The target was the Death-on-curing family protein from Caldicellulosiruptor.

Target sequence: MIMLSIEDVLLIAKKLIERFGGTFGIRNKGLLESSLNNAFQTFDGEELYKTDVEKIAVISYSIIRNHPMIDGNKRLGISVLLILCKLNNIILEYTREEAVDLAVRIAEGSIDIEDVVEWIKKHEKK

Starting minibinder sequence: MEELTDEEIQELFERAREYFKERGEERKYLELQIDAIGYLVFEPDYEKAIKYIAKKFNEVFNN

Here is the predicted structure of the unmutated complex.
């Protein structure tokens, strides 16, 4: 899987704040690091999240739910999802409203990681 | 005025990916994605977002 470094994620966060408002800053760097690293977690020598889609879903979900940035965690989480999909040749068809709605639903706690996986699969161009 | 379809945007990203990869500049491709995706998703004026994206790709390929 082609992955983003924490420095890449911070660059995304900074640009989104500069363009669309808020305060750029890290609230909890450890939570940002864990949001990226948990996707590659193993149990008994096997990856817990086996597919790229599952890993991308975990990363996006974790950024939004763990709230590692001062502002813009929803924007960051969905942007990271979309960029990781492009980097890993997962071609999505979606409206801007659908992407924003996904981020809002994650932040509200109304959906879980499995729902994010299904969202990606539903919008994947076959 | 140039209107880009979703398919044309995808093709432009793939061309840019190859362009920067051939030059060992994969970091610049990532920066292009970062600049573009925010506008594609969050810019309320979609026509303005498309014009921005077209401008960015022209800068890549004409420099």
């Amino acid at each position: 899987m082609i992955m983003l470094s924490i420095e890449d994620v911070l660059l995304i966060a900074k640009k989104l704040i500069e363009r669309f408002g808020g305060t750029f800053g890290i609230r909890n760097k450890g939570l940002l690091e864990s949001s990226l690293n948990n996707a590659f977690q193993t149990f008994d020598g096997e990856e817990l999240y086996k597919t790229d889609v599952e890993k991308i879903a975990v990363i996006s979900y974790s950024i939004i739910r763990n709230h590692p940035m001062i502002d813009g965690n929803k924007r960051l989480g969905i942007s990271v999802l979309l960029i990781l999909c492009k980097l890993n040749n997962i071609i999505l068809e979606y409206t801007r409203e659908e992407a924003v709605d996904l981020a809002v639903r994650i932040a509200e706690g109304s959906i879980d990681i499995e729902d994010v996986v299904e969202w990606i699969k539903k919008h994947e161009k076959k | 005025m140039e209107e880009l379809t979703d398919e044309e945007i995808q093709e432009l990203f793939e061309r840019a990916r190859e362009y920067f990869k051939e030059r060992g500049e994969e970091r610049k491709y990532l920066e292009l994605q970062i600049d573009a995706i925010g506008y594609l998703v969050f810019e309320p004026d979609y026509e303005k977002a498309i014009k921005y994206i077209a401008k960015k790709f022209n800068e890549v390929f004409n420099n």

All structures, and the binding outcomes judged from their interfaces, were computed rather than measured.

## Candidate 1: Tyr46Asp

Tyr46Asp, in helix 3 of the binder, was predicted to diminish binding relative to the starting design. The tyrosine had rested against target Arg96, whereas the aspartate variant could not be placed reliably on the target. Although aspartate can pair with arginine, its short side chain may have been a poor replacement for the ring in this setting. The starting sequence remained the working design.

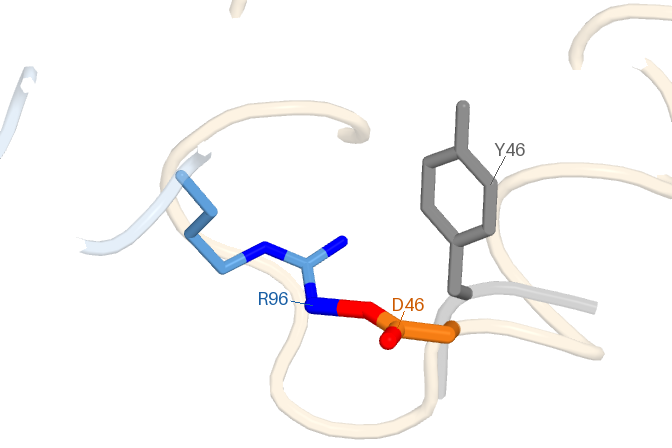
Tyr46Asp beside target Arg96, with the old side chain in gray, the new one in orange and the target residue in blue. Dashes in these pictures mark polar contacts in a single prediction; the text follows the consensus of the predictions, so the two can differ.

## Candidate 2: Tyr29Thr

With Tyr29Thr in helix 2, predicted affinity decreased. Binder Tyr29 had only grazed target Leu87, yet the variant had no dependable binding mode. So light a contact hardly explained the loss, although the low helix propensity of β-branched threonine may have contributed. Tyrosine was retained.

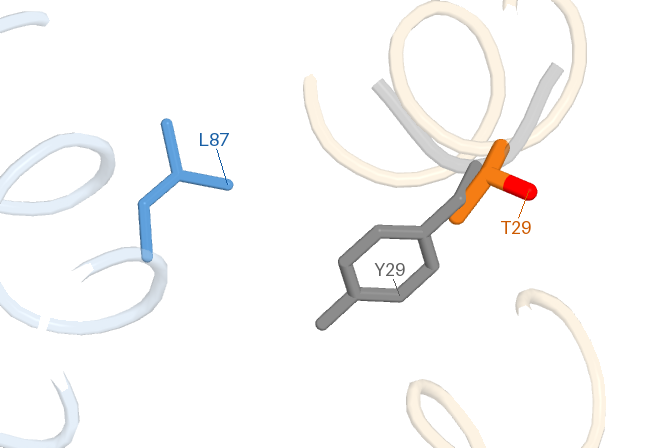
Tyr29Thr, shown with target Leu87.

## Candidate 3: Gln10Val/Lys48Arg

Gln10Val/Lys48Arg, in helices 1 and 3, was predicted to be neutral. Binder Gln10 had brushed target Ile91 and Leu92, and valine brushed only Ile91. Binder Lys48 had lain near the similarly charged target Arg19, while arginine at position 48 made no lasting contact. Neither substitution appeared to add or remove a substantial interaction, and the pair was not adopted.

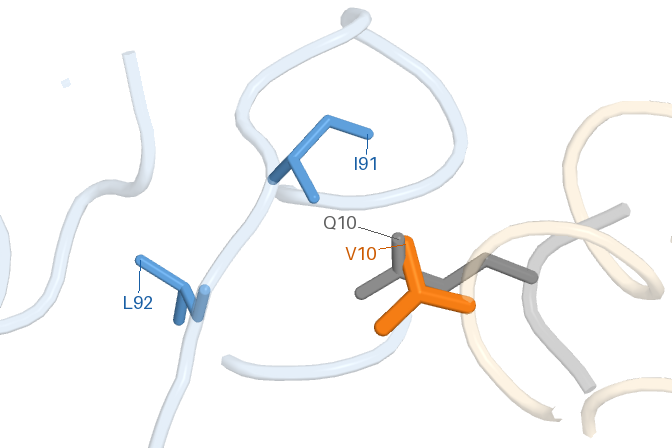
Gln10Val, shown with target Ile91 and Leu92.

## Candidate 4: Ile34Tyr/Tyr46Trp

Ile34Tyr/Tyr46Trp, in helices 2 and 3, greatly underperformed the working design in silico and was discarded. Binder Ile34 had nestled against target Leu11, Ile12 and Lys15, and binder Tyr46 against target Arg96. With both side chains enlarged, no convincing complex emerged. A bulky phenol may have fitted poorly on the largely aliphatic patch occupied by isoleucine, but its effect could not be separated from that of the tryptophan.

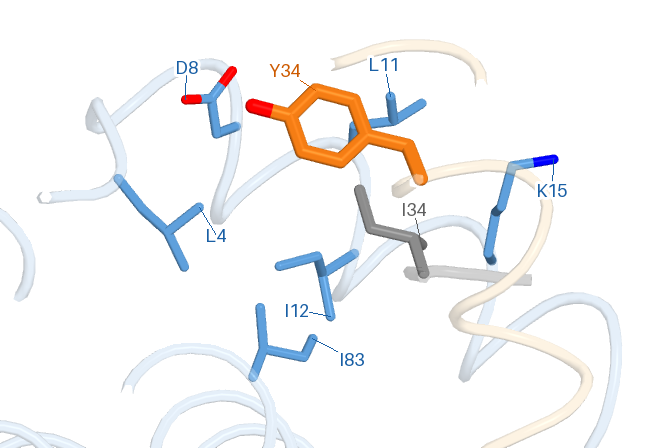
Ile34Tyr among target Leu4, Asp8, Leu11, Ile12, Lys15 and Ile83.

## Candidate 5: Arg27Tyr

The helix 2 substitution Arg27Tyr was predicted to be harmful. Binder Arg27 had formed a salt bridge with target Asp8, and with tyrosine the placement of the binder became uncertain. An uncharged ring cannot reproduce that ion pair, which suggested that a positive charge here helped to position the helix. Arginine was kept.

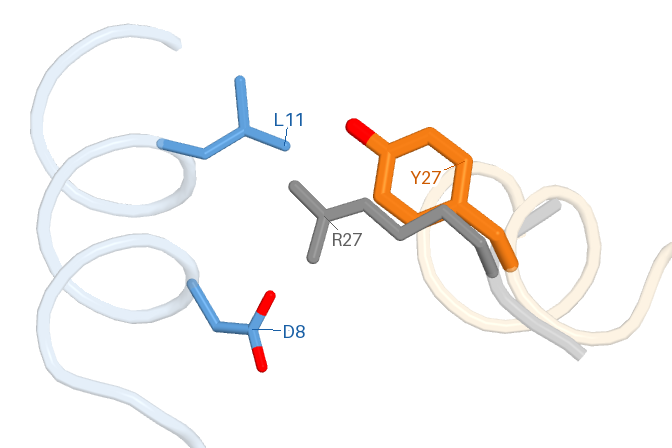
Arg27Tyr, shown with target Asp8 and Leu11.

## Candidate 6: Gln33Met

The helix 2 substitution Gln33Met was predicted to boost binding. Glutamine had leaned on target Ile83 alone, whereas methionine also reached Lys86 and Leu87. Its flexible, nonpolar side chain probably suited these aliphatic residues and the hydrocarbon stem of the lysine better than an amide did.

Elsewhere, binder Gln10 settled against target Ile91, binder Arg17 against target Leu87, and binder Pro44 gained a backbone hydrogen bond to target Arg96. Binder Leu30 lost its contact with target Leu4. This candidate became the working design.

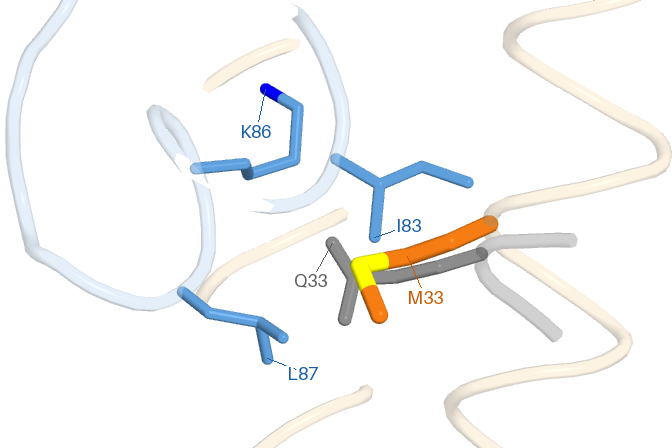
Gln33Met, shown with target Ile83, Lys86 and Leu87.

## Candidate 7: Val41Tyr

With Val41Tyr, late in helix 2, predicted affinity decreased sharply. In the working design, valine had lightly contacted target Leu82, Tyr94, Arg96, Ala99 and Val100. Tyrosine made a backbone hydrogen bond to target Arg96, but the bond from binder Pro44 to that residue disappeared, as did the packing of binder Arg17 against target Leu87. The ring may have been too large for this mostly nonpolar recess and shifted the binder. Valine was retained.

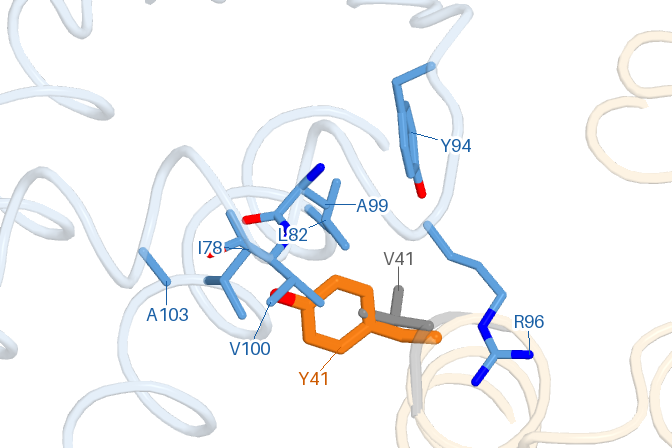
Val41Tyr among target Ile78, Leu82, Tyr94, Arg96, Ala99, Val100 and Ala103.

## Candidate 8: Met33Leu/Ile34Leu/Asp35Glu

Met33Leu/Ile34Leu/Asp35Glu, at consecutive positions of helix 2, was predicted to be strongly deleterious and was rejected. Binder Leu33 kept the same partners as methionine. Binder Leu34 still met target Leu11 and Ile12 but exchanged Lys15 for Ile83. Binder Asp35 had formed salt bridges with target Lys15 and Arg19, whereas glutamate merely skimmed Lys15. The packing of binder Arg17 against target Leu87 and the bond from binder Pro44 to target Arg96 were also lost.

The missing salt bridges were a plausible cause, though no substitution was isolated. Since all three preserved chemical class, side-chain length and branching seemed to matter along this stretch.

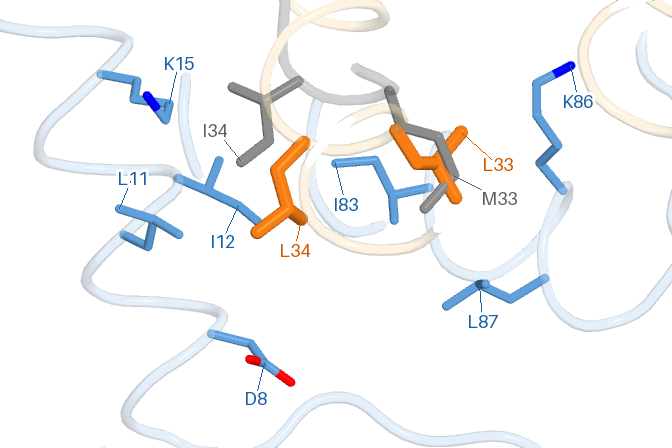
Ile34Leu and Met33Leu, shown with target Asp8, Leu11, Ile12, Lys15, Ile83, Lys86 and Leu87.

## Candidate 9: Asp35Trp/Phe42Glu/Asp45Val

Asp35Trp/Phe42Glu/Asp45Val, in helix 2 and the following loop, underperformed by a wide margin in silico. Binder Phe42 had sat against target Leu16, Phe20, Arg75 and Ile78, binder Asp35 had paired with target Lys15 and Arg19, and binder Asp45 had only just reached target Arg96. The variant gave no reliable complex and was dropped. Placing a carboxylate in the largely hydrophobic phenylalanine site was probably costly, as was removing the charge at position 35, but their shares were unresolved.

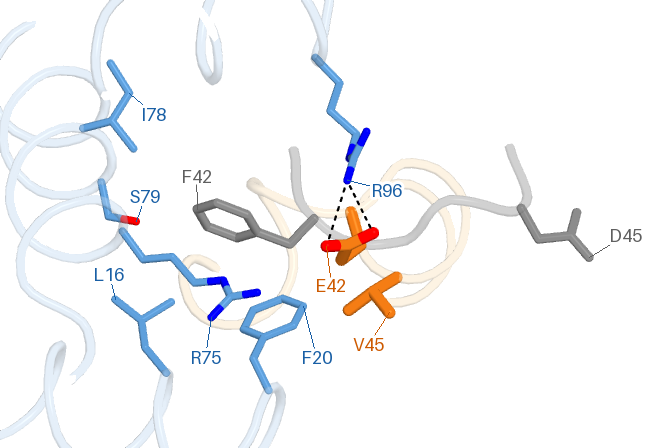
Phe42Glu and Asp45Val, shown with target Leu16, Phe20, Arg75, Ile78, Ser79 and Arg96.

## Candidate 10: Ile37Lys/Glu43Tyr

Ile37Lys/Glu43Tyr, also in helix 2 and the following loop, was predicted to diminish binding severely and was set aside. Binder Ile37 had pressed against target Leu82, Ile83 and Lys86, and binder Glu43 had made a backbone hydrogen bond to target Arg96. The variant could not be docked with confidence. Lysine would bring a positive charge onto a nonpolar surface beside target Lys86, a likely penalty, although the tyrosine may also have contributed.

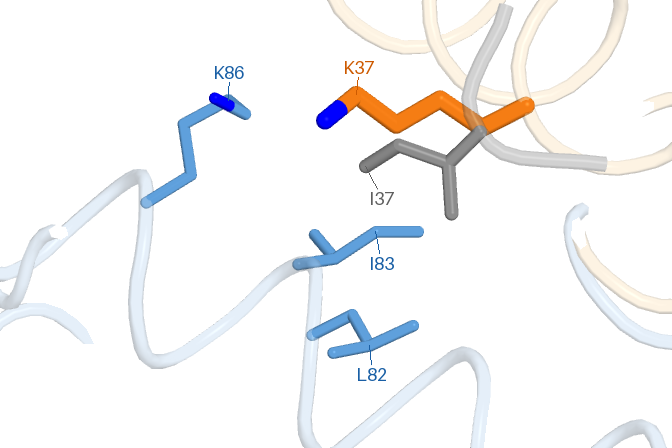
Ile37Lys with target Leu82, Ile83 and Lys86, the variant superimposed on the earlier design's pose.

## Candidate 11: Gln10Glu/Glu14Lys

With Gln10Glu/Glu14Lys in helix 1, predicted affinity increased. At binder position 10, a hydrogen bond to target Lys86 became a salt bridge, and packing against target Ile91 was preserved. Binder Lys14 grazed target Ile91, where glutamate had made no persistent contact, while binder Ile37 lost touch with target Lys86. Adding a complementary charge at position 10 with little change of shape was the likeliest explanation, though it was not tested alone. Both substitutions were carried forward.

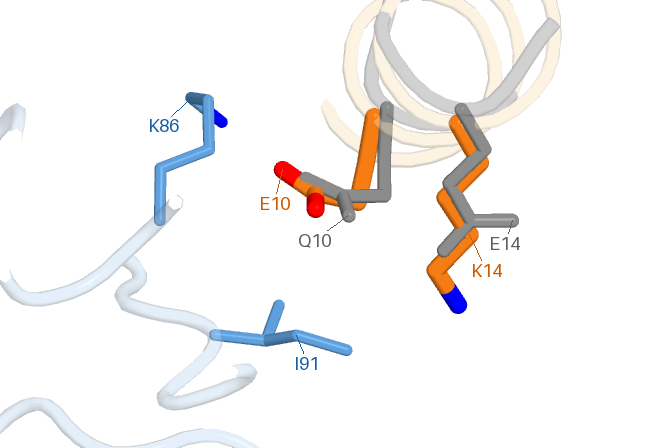
Gln10Glu and Glu14Lys, shown with target Lys86 and Ile91.

## Candidate 12: Glu2Phe

Glu2Phe, in the binder's N-terminal loop, outperformed the working design in silico and was adopted. Neither glutamate nor phenylalanine engaged the target consistently, and the only change elsewhere was that binder Arg27 no longer lay against target Leu11. The contacts did not explain the gain.

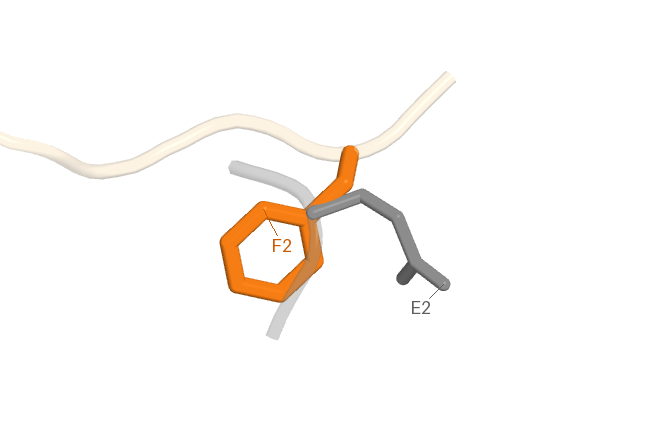
Glu2Phe, with no target residue near enough to be drawn.

## Candidate 13: Met33Trp/Tyr39Ile/Val41Leu

Met33Trp/Tyr39Ile/Val41Leu, all in helix 2, was predicted to be very harmful. Binder Met33 had covered target Ile83, Lys86 and Leu87, binder Tyr39 had both rested on and hydrogen-bonded to target Arg19, and binder Val41 had sat lightly in the recess near target Leu82 and Ala99. No trustworthy binding mode remained. Isoleucine lacks the hydroxyl of tyrosine, and the larger residues at 33 and 41 may have crowded the interface. Any of these could have been responsible, and none was kept.

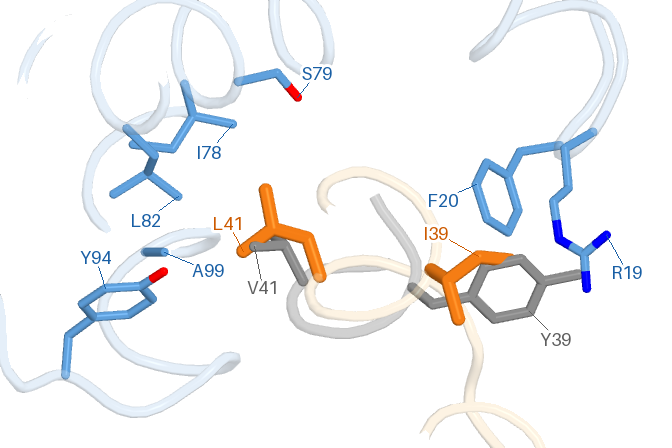
Val41Leu and Tyr39Ile, shown with target Arg19, Phe20, Ile78, Ser79, Leu82, Tyr94 and Ala99.

## Candidate 14: Asp6Lys/Tyr46Arg

Asp6Lys/Tyr46Arg, in helices 1 and 3, was predicted to be beneficial, and both substitutions entered the working design. Binder Asp6 had lain close to the negatively charged target Glu93, whereas lysine donated a hydrogen bond to the backbone of target Tyr94. Binder Arg27 also regained its contact with target Leu11. By this stage binder Tyr46 had no stable partner on the target, and arginine found none either. Replacing a repulsion with a hydrogen bond at position 6 therefore seemed the more direct cause, although an effect of binder Arg46 was not excluded.

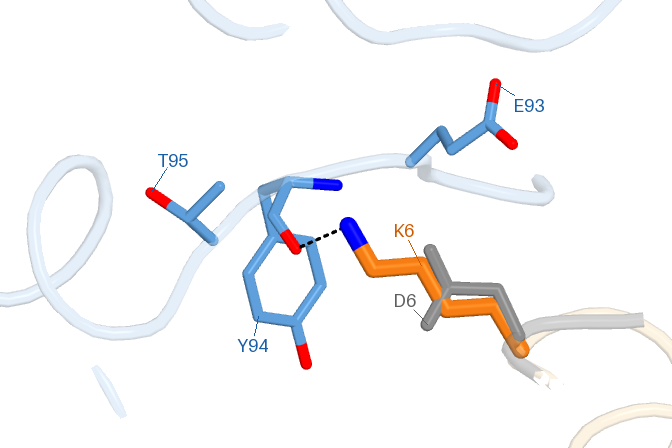
Asp6Lys, shown with target Glu93, Tyr94 and Thr95.

## Candidate 15: Arg17Lys

Arg17Lys, in helix 1, underperformed in silico. Arginine had hydrogen-bonded to target Asn89 and to the backbone of target Lys86 and Leu87, while also lying against Leu87. Lysine made only glancing contact with these residues. Because the charge was conserved, the loss pointed to the guanidinium group, whose spread of donors can bridge several acceptors at once. Arginine was retained.

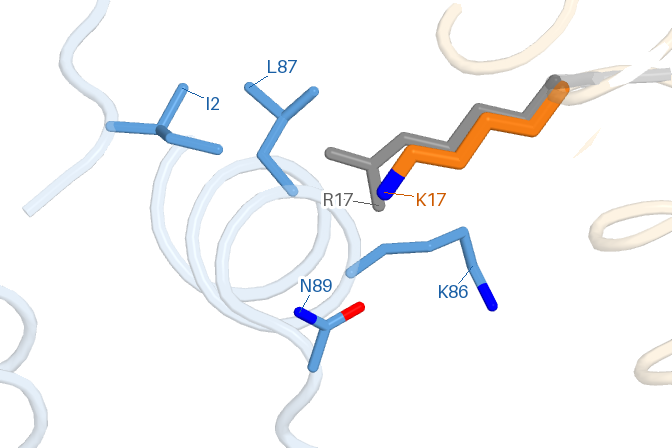
Arg17Lys, shown with target Ile2, Lys86, Leu87 and Asn89.

## Candidate 16: Ile34Arg

With Ile34Arg in helix 2, predicted affinity decreased steeply. Isoleucine had fitted against target Leu11, Ile12 and Lys15, but the arginine variant had no well-defined position on the target and was rejected. A long cation probably suited neither the aliphatic patch nor the neighboring lysine. The earlier candidates carrying tyrosine or leucine here were also consistent with a preference for isoleucine, though both had included other substitutions.

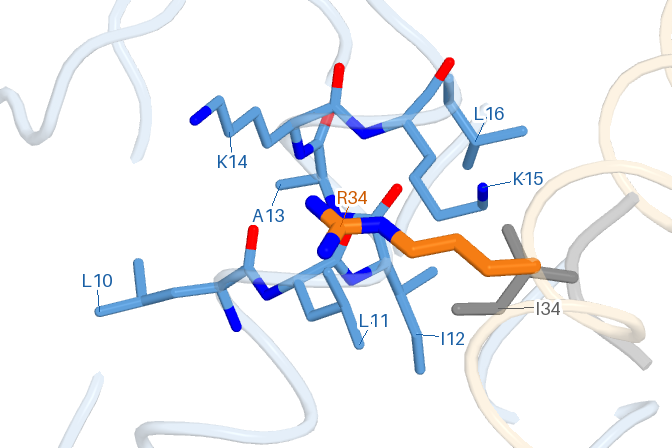
Ile34Arg with target Leu10 through Leu16, the variant superimposed on the earlier design's pose.

## Candidate 17: Leu30Lys/Leu40Met

The helix 2 pair Leu30Lys/Leu40Met was predicted to be highly deleterious. Binder Leu30 had rested against target Asp8, and binder Leu40 had made marginal contact with target Arg96. Although lysine could in principle have paired with that aspartate, no reliable complex was obtained. Position 30 may have needed nonpolar packing more than another charge, but methionine could have shared the responsibility. Both leucines were kept.

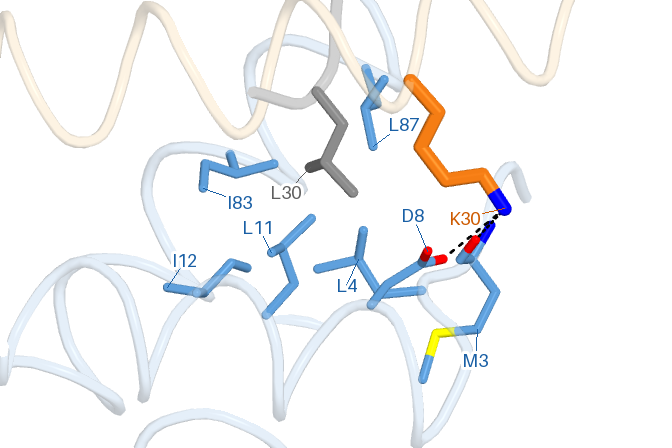
Leu30Lys among target Met3, Leu4, Asp8, Leu11, Ile12, Ile83 and Leu87.

## Candidate 18: Met1Gln/Glu3Asn/Ile53Val

Met1Gln/Glu3Asn/Ile53Val, in the N-terminal loop and helix 3, was predicted to be helpful, and all three substitutions were adopted. None of these binder positions made sustained contact with the target before or after, so the interface offered no explanation for the improvement.

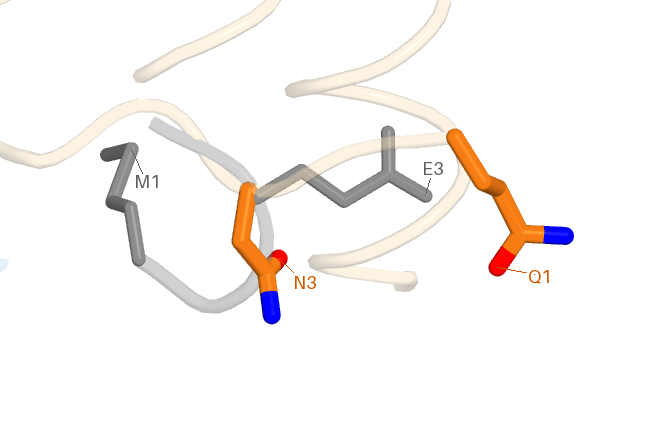
Met1Gln and Glu3Asn, with the old binder superimposed on the new pose and no target residue near enough to be drawn.

## Final design and predicted preferences

Candidate 18 was the best design overall. It far outperformed the starting design in silico, and its interface was modelled with confidence. It carried Met1Gln/Glu2Phe/Glu3Asn/Asp6Lys/Gln10Glu/Glu14Lys/Gln33Met/Tyr46Arg/Ile53Val.

Final sequence: QFNLTKEEIEELFKRAREYFKERGEERKYLELMIDAIGYLVFEPDREKAIKYVAKKFNEVFNN

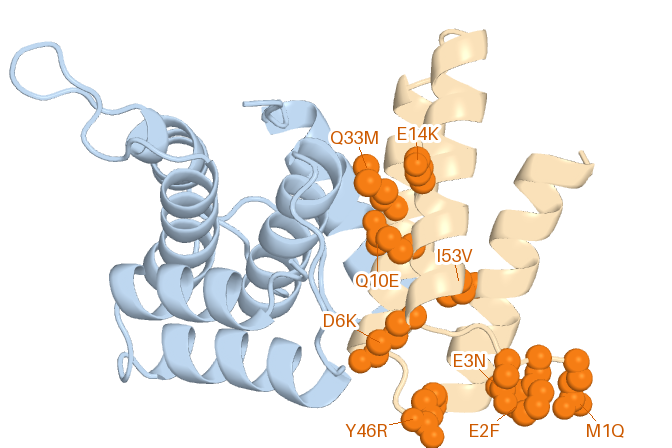
The whole final complex, with the target in pale blue, the binder in pale orange and the side chains that differ from the start as orange spheres.

The predictions favored a closely fitted nonpolar face on binder helix 2. This comprised a flexible Met33 against target Ile83, Lys86 and Leu87, a branched Ile34 against target Leu11, Ile12 and Lys15, Ile37 against target Leu82, Ile83 and Lys86, and an aromatic Phe42 against target Leu16, Phe20, Arg75 and Ile78. Binder Phe13, Leu30 and Tyr39 added packing against target Lys86, Asp8 and Arg19, respectively.

Around this face, the models favored complementary polar groups. Binder Glu7, Glu10 and Asp35 paired with target Lys125, Lys86 and Lys15, respectively, and binder Arg27 with target Asp8, while binder Lys6 and Arg17 donated hydrogen bonds to the target backbone. Single substitutions supported the choices at binder positions 17, 27, 29, 33, 34 and 41, whereas the other interface preferences rested on combined substitutions or on contacts alone.

The predictions argued against charges at binder positions 30, 34, 37 and 42, side chains larger than valine at 41, threonine in place of Tyr29, and replacement of Arg17, Arg27 or Asp35. Even chemically conservative exchanges were disfavored when they gave up the hydrogen bonds or salt bridges flanking the nonpolar face.